How do you grip a surface made of loops? This site on the bacterial RutC family protein slr0709 mixes small hydrophobic side chains with polar ones and exposed backbone. A helical minibinder, here 86 residues long, has to cover the greasy parts without burying polar groups that have no hydrogen-bonding partner.

Target sequence: MTMKIIQTAQAPAPVGPYNQAIAANGFLFTAGQIALDPQTMTIMGEGNVEVQAKQVLTNLGAVLQEAGCGWENVVKTTVFLKDMNDFAAVNAIYGQYFDEATAPARSCVEVARLPKDVLVEIDCVAVLPT

Starting binder: SVEEDARELRALLQEFDALVAELRAANKGRPLSPEQNARLSRLAARITRIFVAIIENPDTSLEDRRAAVPGYLAMRKEALRLRNGQ

Structure prediction before any mutation:
Amino acid sequence: MTMKIIQTAQAPAPVGPYNQAIAANGFLFTAGQIALDPQTMTIMGEGNVEVQAKQVLTNLGAVLQEAGCGWENVVKTTVFLKDMNDFAAVNAIYGQYFDEATAPARSCVEVARLPKDVLVEIDCVAVLPT
Amino acid sequence: SVEEDARELRALLQEFDALVAELRAANKGRPLSPEQNARLSRLAARITRIFVAIIENPDTSLEDRRAAVPGYLAMRKEALRLRNGQ
């Protein structure tokens, strides 16, 4: 097994039986990120999906960076929304992180509930640089 | 209370450091036995429970949150290193 566990203090600490990301077979698989401040473990931007999306992507970026990846290495994202009416607002923030030429495949779904009642959660899969 | 939980977290982290030192001395880089891994996991689970109690208590100040996070992260990093024979 050639799994590598990714850990960084620049993303929220895992508080259960999971890791921030796992690298295996040339890919990086991240845990879903919510809008936690890594330094305090508090929710940023309660009730504000744009602030939450920014924090989520900041947290993902820290995990990617720790693995030696950039946003251009991301090949798949999954976006979980509490309310699909937030899609346009989240998409506007999301689009700041991805170039059209390298944008990943994406699933976006509405869910009944997210951890800590946040408004958005995102995970991603990336290809590790050689 | 937040103060009691913070004190307990510090005490458990000290106990964790002692266990890591014991296991490193015993194993000299070899993989942990199932029993050794179970001991490490039980202590780590206790630490996680207290850390979560601190983080999820609405009375915990930002200062107390910032104080608790580094030790918890160091525990997780060291447990991983020990399991990997490092």
């Amino acid at each position: 097994m050639t799994m590598k566990i990714i850990q960084t203090a620049q993303a929220p600490a895992p508080v259960g039986p999971y890791n921030q990301a796992i690298a295996a077979n040339g890919f990086l698989f991240t845990a879903g990120q919510i809008a936690l401040d890594p330094q305090t473990m508090t929710i940023m931007g309660e009730g504000n999906v744009e602030v939450q999306a920014k924090q989520v992507l900041t947290n993902l970026g820290a995990v990617l960076q720790e693995a030696g990846c950039g946003w251009e290495n991301v090949v798949k994202t999954t976006v979980f929304l509490k309310d699909m009416n937030d899609f346009a607002a989240v998409n506007a923030i999301y689009g700041q992180y991805f170039d059209e030429a390298t944008a990943p495949a994406r699933s976006c779904v509405e869910v009944a509930r997210l951890p800590k009642d946040v408004l958005v959660e995102i995970d991603c899969v990336a290809v590790l640089p050689t | 209370s937040v103060e009691e939980d913070a004190r307990e977290l510090r005490a458990l982290l000290q106990e964790f450091d002692a266990l890591v030192a014991e296991l490193r001395a015993a194993n000299k880089g070899r993989p942990l036995s199932p029993e050794q891994n179970a001991r490490l996991s039980r202590l780590a689970a206790r630490i996680t429970r207290i850390f979560v109690a601190i983080i999820e208590n609405p009375d915990t100040s930002l200062e107390d949150r910032r104080a608790a996070v580094p030790g918890y992260l160091a525990m997780r990093k060291e447990a991983l290193r020990l399991r990997n024979g490092q």

All structures here are computed, and every outcome comes from comparing modelled interfaces, with nothing measured. Replacements are always in the binder, whose second and third helices face the target, and each variant is built on and judged against the best design so far.

Q: Is Val52 to Leu, with Val69 to Thr, an upgrade?

A: No, it is a large predicted downgrade, with no reliable binding pose. Val52, on helix 2, rested against target Val15, while Val69, on helix 3, only grazed the target's Pro38, Gln39 and Met41. The longer leucine may crowd Val15, though the new threonine hydroxyl could also contribute.

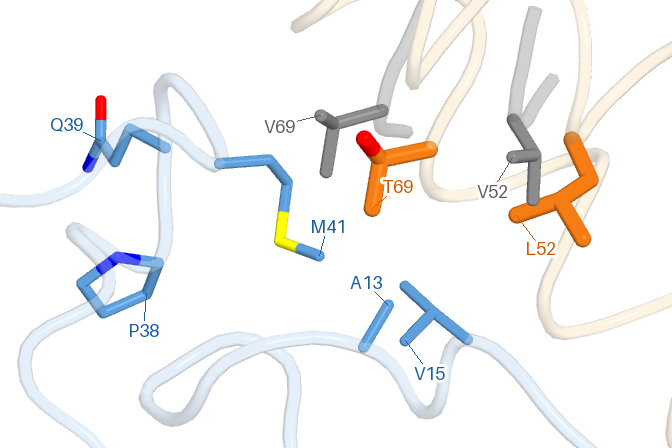
Val69 to Thr and Val52 to Leu near target Val15, Pro38, Gln39 and Met41, with old side chains gray, new ones orange and target residues blue. Each close-up shows one of several predicted models, with close polar atoms joined by dashes; only those that persist from model to model count as bonds in the text.

Q: Do Thr48 to Asp and Leu73 to Trp make the binder less effective?

A: No, it is predicted to be far more effective, and both carry forward. On helix 3, Leu73 covered target Ala9 and Ala13; tryptophan's broad rings also reach Gln7, Thr8, Pro14 and Gln20. Binder Arg76 gains hydrogen bonds to target Gln7 and Asn19. Since position 48, on helix 2, loses its packing against target Val15, tryptophan is the likelier source of the gain.

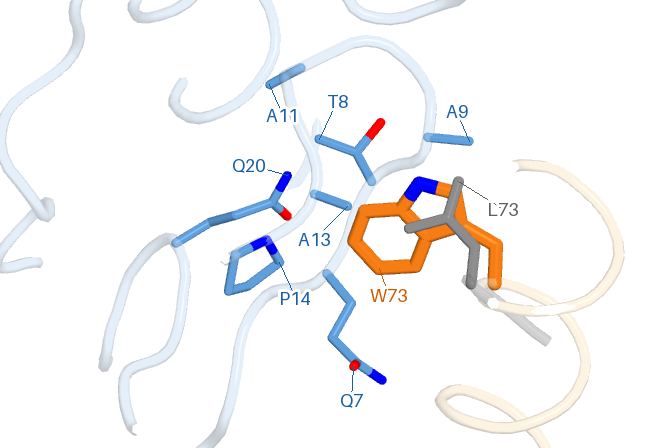
Leu73 to Trp among target Gln7, Thr8, Ala9, Ala13, Pro14 and Gln20.

Q: Do Leu62 to Phe, Arg66 to Glu, Lys77 to His and Leu80 to Met loosen the binder's hold?

A: Yes, the predicted hold is much reduced, and no convincing complex forms. Along helix 3, Leu62 and Arg66 lay against target Thr40, Lys77 brushed target Gln7, and Leu80 met target Ile5. Added bulk and a reversed charge beside Thr40 are plausible culprits, but the replacements cannot be separated.

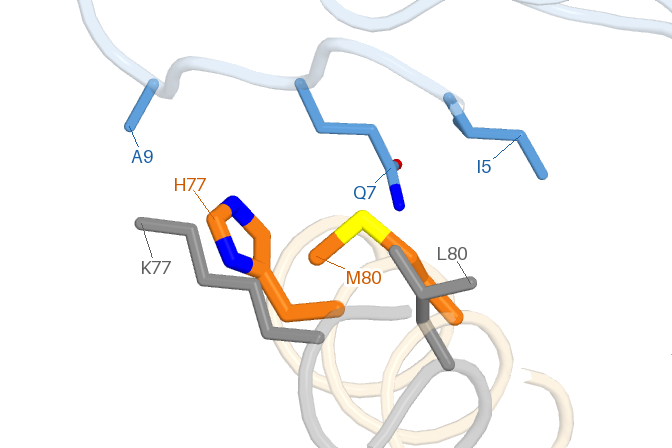
Leu80 to Met and Lys77 to His near target Ile5, Gln7 and Ala9.

Q: How do Phe51 to Val, Val52 to Phe, Arg65 to Gln and Tyr72 to His affect the favourability of binding?

A: It drops steeply in the prediction, leaving the pose uncertain. Phe51 and Tyr72 covered target Ala13, Val52 met target Val15, and Arg65 hydrogen-bonded to the backbone of target Thr40. Shrinking the rings, shortening the arginine and enlarging position 52 could each spoil the fit.

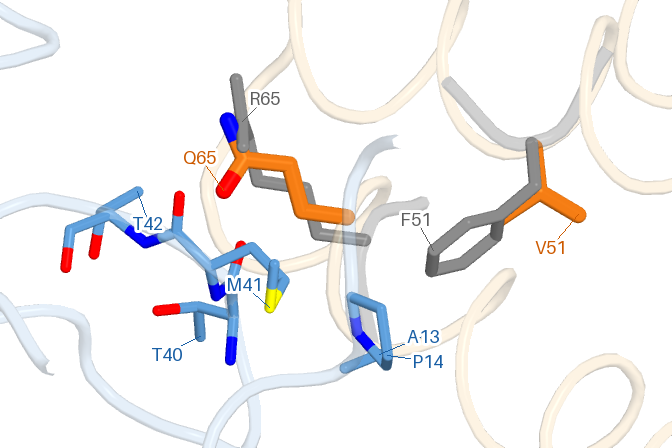
Arg65 to Gln and Phe51 to Val, laid onto the earlier pose near target Ala13, Thr40 and Thr42.

Q: Suppose we make Asp48 to Lys, Ile55 to Met, Glu56 to Ser and Thr60 to Leu. Is this a poorer binder?

A: Yes, a much poorer one is predicted. Lys48 gains a hydrogen bond to the backbone of target Gly16, Met55 keeps isoleucine's contact with target Met41, and loop position 60 still has no steady contact. Short, neutral Ser56, however, gives up the salt bridge from helix 2 to target Lys116, which may outweigh the new bond.

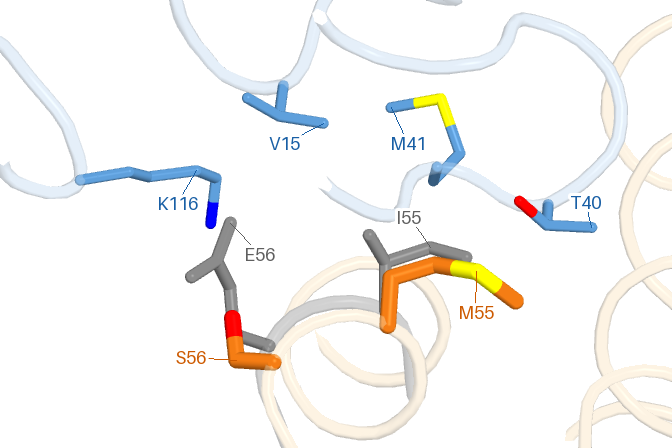
Ile55 to Met and Glu56 to Ser near target Met41 and Lys116.

Q: Is Ile50 to Val, with Val52 to Gly, an upgrade?

A: Yes, it is a predicted upgrade, and both carry forward. Position 50 has no steady target contact either way. Gly52 hardly touches target Val15, but binder Phe51 and Tyr72 now pack there, and Arg76 gains a hydrogen bond to the backbone of target Pro14. Glycine usually costs helix stability, yet here it may let the neighbours settle closer.

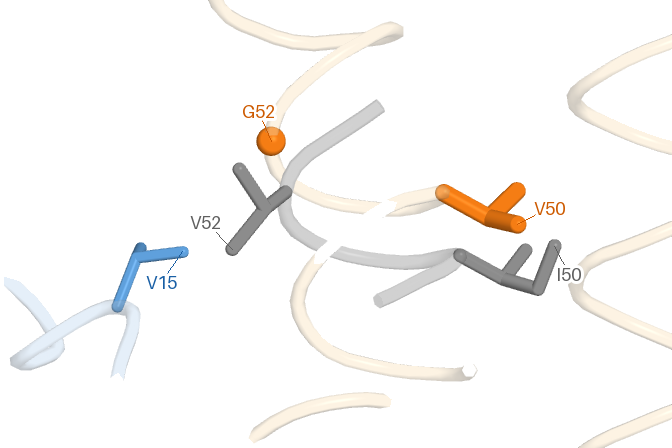
Val52 to Gly and Ile50 to Val, shown with target Val15.

Q: Do Arg65 to Lys and Arg76 to Asn make the binder less effective?

A: Yes, far less effective in the model, which finds no dependable pose. Arg65 bonded to the backbone of target Thr40. Arg76, on helix 3, bonded to target Asn19 and the backbone of Pro14, Gly16 and Tyr18. Arginine's long reach and fan of donors suit exposed carbonyls, and asparagine is probably too short to substitute.

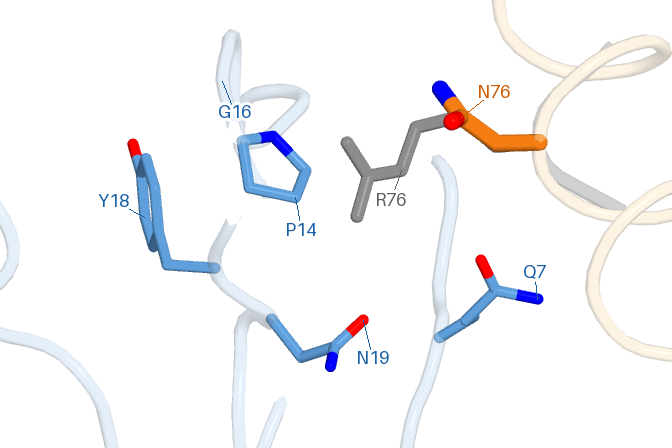
Arg76 to Asn, laid onto the earlier pose near target Pro14, Gly16, Tyr18 and Asn19.

Q: Does Arg65 to Lys, with Tyr72 to His, loosen the hold?

A: Yes, the predicted hold is weaker. Lys65 still meets target Thr42 but loses the packing and hydrogen bond at Thr40. Tyr72 covered target Ala13 and Val15 and bonded to the Pro14 backbone, whereas the smaller histidine only skims this loop. A pose survives with Lys65 here, which hints that Asn76 did much of the previous variant's damage.

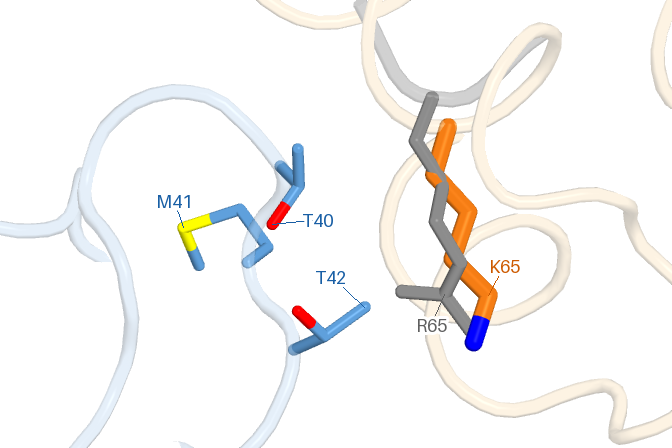
Arg65 to Lys beside target Thr40, Met41 and Thr42.

Q: How do Tyr72 to Phe and Trp73 to Val affect the favourability of binding?

A: It is predicted to go down. Phe72 still covers target Ala13 and Val15, but without a hydroxyl it loses the bond to the Pro14 backbone. Val73 makes only glancing contact with the patch tryptophan filled. Binder Val69 picks up target Gln39 and Thr40, apparently too little to compensate.

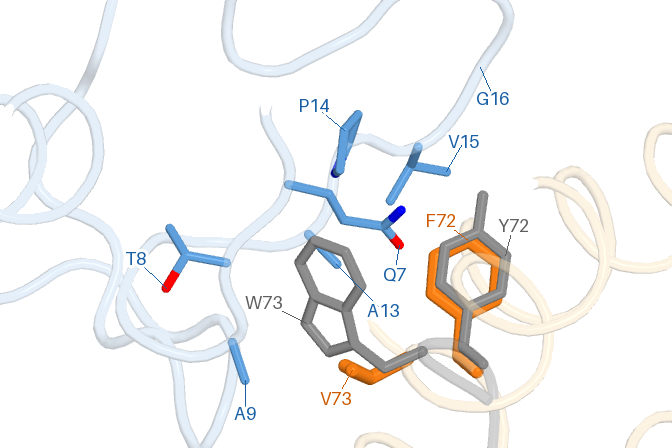
Trp73 to Val and Tyr72 to Phe near target Gln7, Ala9, Ala13, Pro14 and Val15.

Q: Suppose we make Asp48 to Glu and Arg66 to Phe. Is this a poorer binder?

A: Yes, it is predicted to be far poorer, with no trustworthy pose. Asp48 sat at the fringe of target Val15, Gly16 and Pro17, while Arg66 leaned on target Thr40. A rigid ring may suit that polar edge less than a flexible arginine, although the longer acid could share the blame.

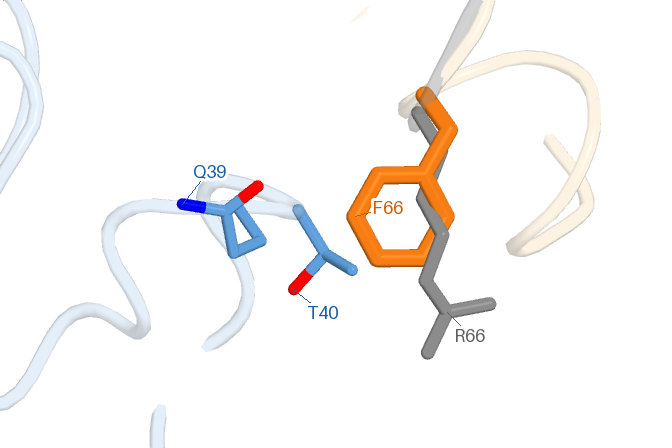
Arg66 to Phe, laid onto the earlier pose beside target Gln39 and Thr40.

Q: Is Arg66 to Lys, with Tyr72 to Arg, an upgrade?

A: No, the model shows a major downgrade and cannot place the binder with confidence. Lysine keeps the positive charge beside target Thr40. The more drastic replacement puts a charge where tyrosine's ring covered target Ala13 and Val15, and these nonpolar residues probably accommodate it poorly.

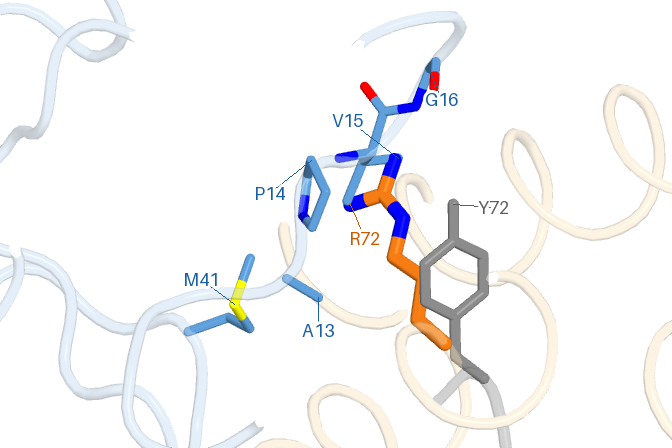
Tyr72 to Arg, laid onto the earlier pose near target Ala13, Pro14 and Val15.

Q: Do Glu56 to Tyr and Leu80 to Phe make the binder less effective?

A: Yes, it is predicted to be less effective. Tyr56 lies against target Val15 and Lys116 but cannot form a salt bridge. Phe80 keeps target Ile5 and loses Gln7, and binder Arg76 lets go of target Asn19. The added aromatic surface seems a poor trade for those interactions.

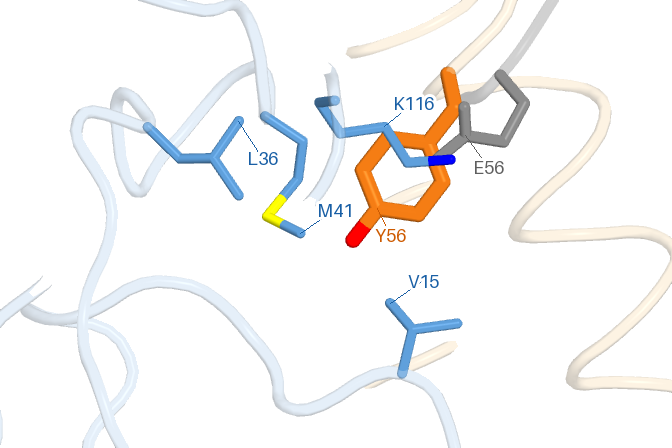
Glu56 to Tyr near target Val15 and Lys116.

Q: Do Phe51 to Trp and Leu62 to Phe loosen the hold?

A: Yes, the predicted hold is far weaker. Trp51 adds target Ala13 and Met41 to its Val15 contact, but Phe62 scarcely reaches target Thr40. Binder Arg65 loses its hydrogen bond to Thr40, Arg66 shifts from Thr40 to Gln39, and Tyr72 leaves Val15. The larger rings may gain local contact at their neighbours' expense.

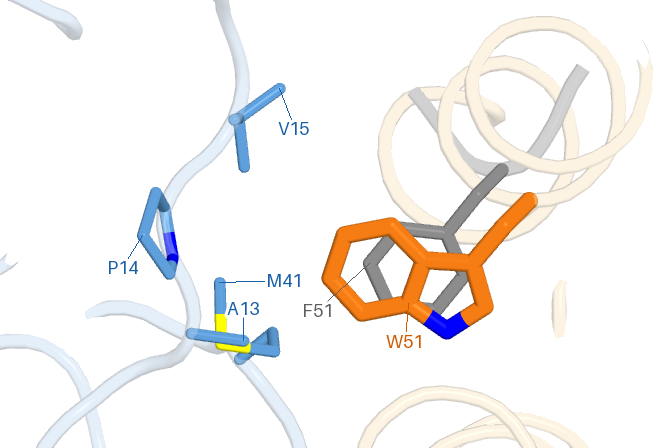
Phe51 to Trp among target Ala13, Pro14, Val15 and Met41.

Q: How do Leu9 to Phe and Trp73 to Gln affect the favourability of binding?

A: It falls in the prediction. Binder position 9, on helix 1, makes no steady target contact either way. Gln73 keeps target Ala9 and Ala13 and forms hydrogen bonds with Gln7 and Ala11, but gives up packing on Thr8, Pro14 and Gln20. Broad coverage appears to matter more here than extra polar bonds.

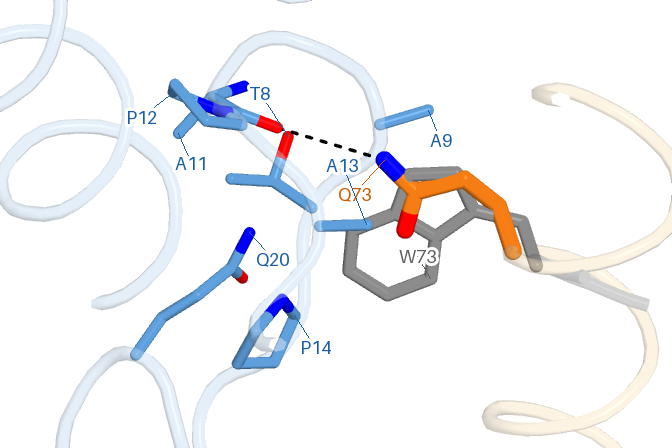
Trp73 to Gln near target Thr8, Ala9, Ala11, Ala13, Pro14 and Gln20.

Q: Suppose we make Phe51 to Met and Lys77 to Ile. Is this a poorer binder?

A: No, it is predicted to be about as good, and the best design so far stays. Methionine packs against target Val15 as phenylalanine did, suggesting that a flexible hydrophobic chain can stand in for the ring. Position 77 only brushes target Gln7 in either form.

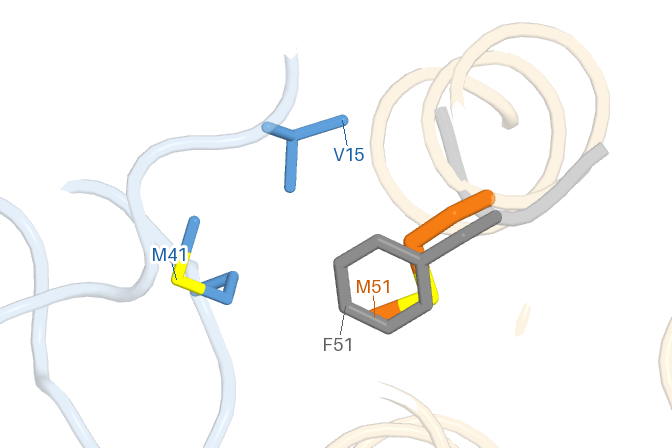
Phe51 to Met beside target Val15 and Met41.

Q: Are Asp48 to His, Phe51 to Tyr, Glu56 to Arg and Leu80 to Ile an upgrade?

A: No, they are a large predicted downgrade, with no settled pose. Arg56 puts a positive charge where glutamate paired with target Lys116, so repulsion is a reasonable suspect. Altered chemistry near target Val15 at positions 48 and 51, or branching beside target Ile5 at position 80, could also matter.

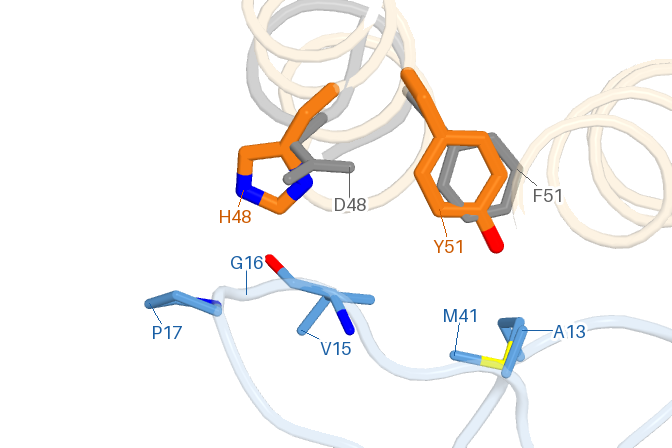
Asp48 to His and Phe51 to Tyr near target Val15, Gly16 and Pro17.

Q: Do Asp48 to Thr, Leu62 to Glu, Pro70 to Ala and Lys77 to Arg make the binder less effective?

A: No, it is predicted to be more effective, and all four carry forward. The restored Thr48 packs against target Val15, which aspartate only grazed. Glu62 keeps leucine's contact with target Thr40, Arg77 stays peripheral, and binder Arg66 adds target Gln39. Ala70 has no steady target contact but may regularize helix 3 by replacing proline. No single replacement can claim the gain.

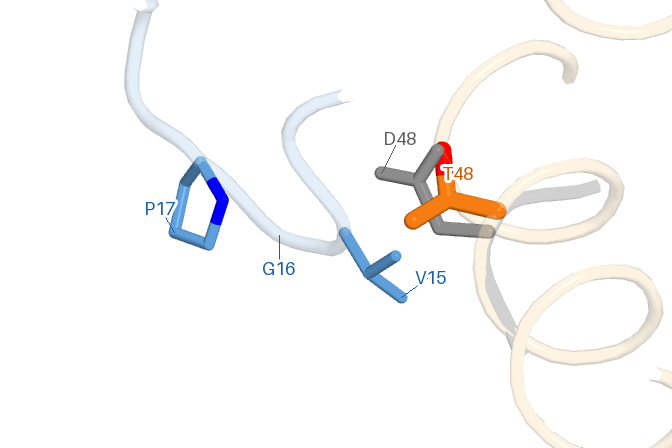
Asp48 to Thr beside target Val15, Gly16 and Pro17.

Q: Do Trp73 to Ile and Arg77 to Met loosen the hold?

A: Yes, the predicted hold is greatly reduced. Of tryptophan's wide patch, Ile73 retains only target Ala9, and binder Arg76 loses its bond to the backbone of target Pro14. Met77 now packs against target Gln7, but that seems small compensation for the missing rings.

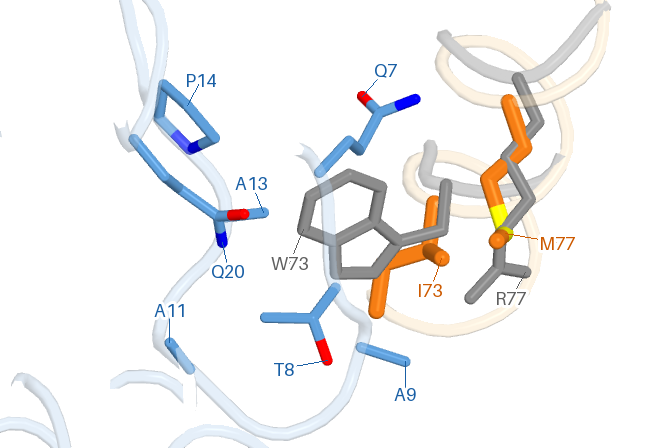
Trp73 to Ile and Arg77 to Met near target Gln7, Ala9, Ala13 and Pro14.

Q: How do Gly52 to Tyr, Glu56 to Val, Tyr72 to Ser and Arg76 to Glu affect the favourability of binding?

A: It is predicted to fall sharply, and no credible pose emerges. The variant adds bulk beside target Val15, removes the charge facing Lys116 and takes the ring off Ala13. It also swaps arginine's donors for an acid at the backbone of target Pro14 and Tyr18. Any of these could be costly.

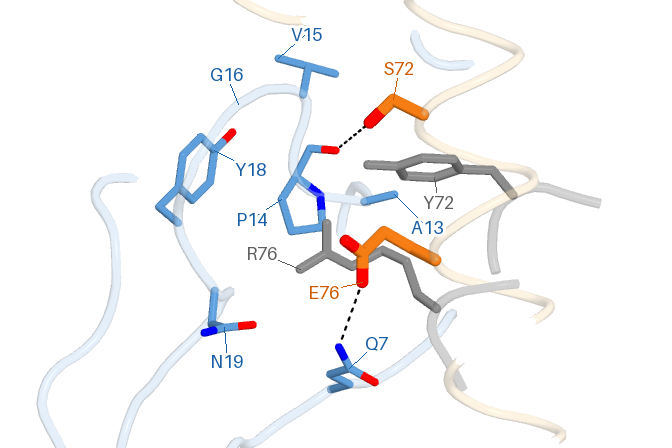
Arg76 to Glu and Tyr72 to Ser, laid onto the earlier pose near target Ala13, Pro14, Tyr18 and Asn19.

The best design overall differs from the start by Ile50 to Val, Val52 to Gly, Leu62 to Glu, Pro70 to Ala, Leu73 to Trp and Lys77 to Arg. It is predicted to bind far better, with a confidently modelled interface.

Final binder: SVEEDARELRALLQEFDALVAELRAANKGRPLSPEQNARLSRLAARITRVFGAIIENPDTSEEDRRAAVAGYWAMRREALRLRNGQ

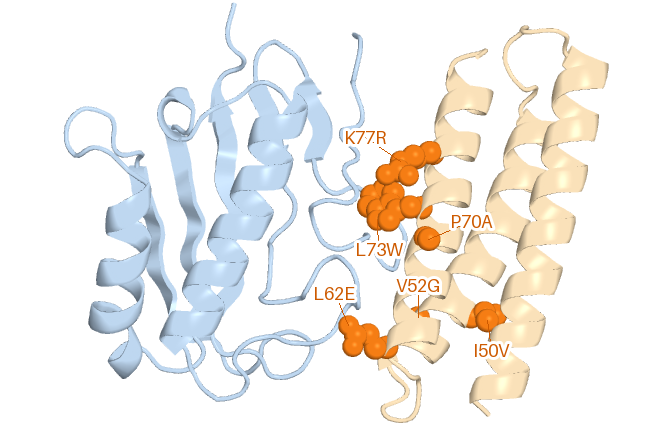
The whole final complex, target pale blue and binder pale orange, with side chains that differ from the start as orange spheres.

What does this target want? Replacements came in groups, so each preference is an inference. On helix 3, the predictions favour a broad Trp73 over the target's Gln7 to Pro14 stretch and Gln20, and Tyr72 covering target Ala13 while bonding to the Pro14 backbone. They favour arginine's reach and donors at 76, facing target Pro14, Tyr18 and Asn19, and at 65 and 66, facing Gln39 to Thr42. Leu80 covers target Ile5 and Gln7.

On helix 2, they favour Thr48 and a hydrophobic Phe or Met at 51 against target Val15, with a tiny residue at 52. Ile55 meets target Met41, and an acid at 56 pairs with target Lys116. The predictions argue against bulk at 52, aromatic rings at 62 or 66, smaller side chains at 73, and giving up the salt bridge or the hydrogen bonds to the target's exposed backbone.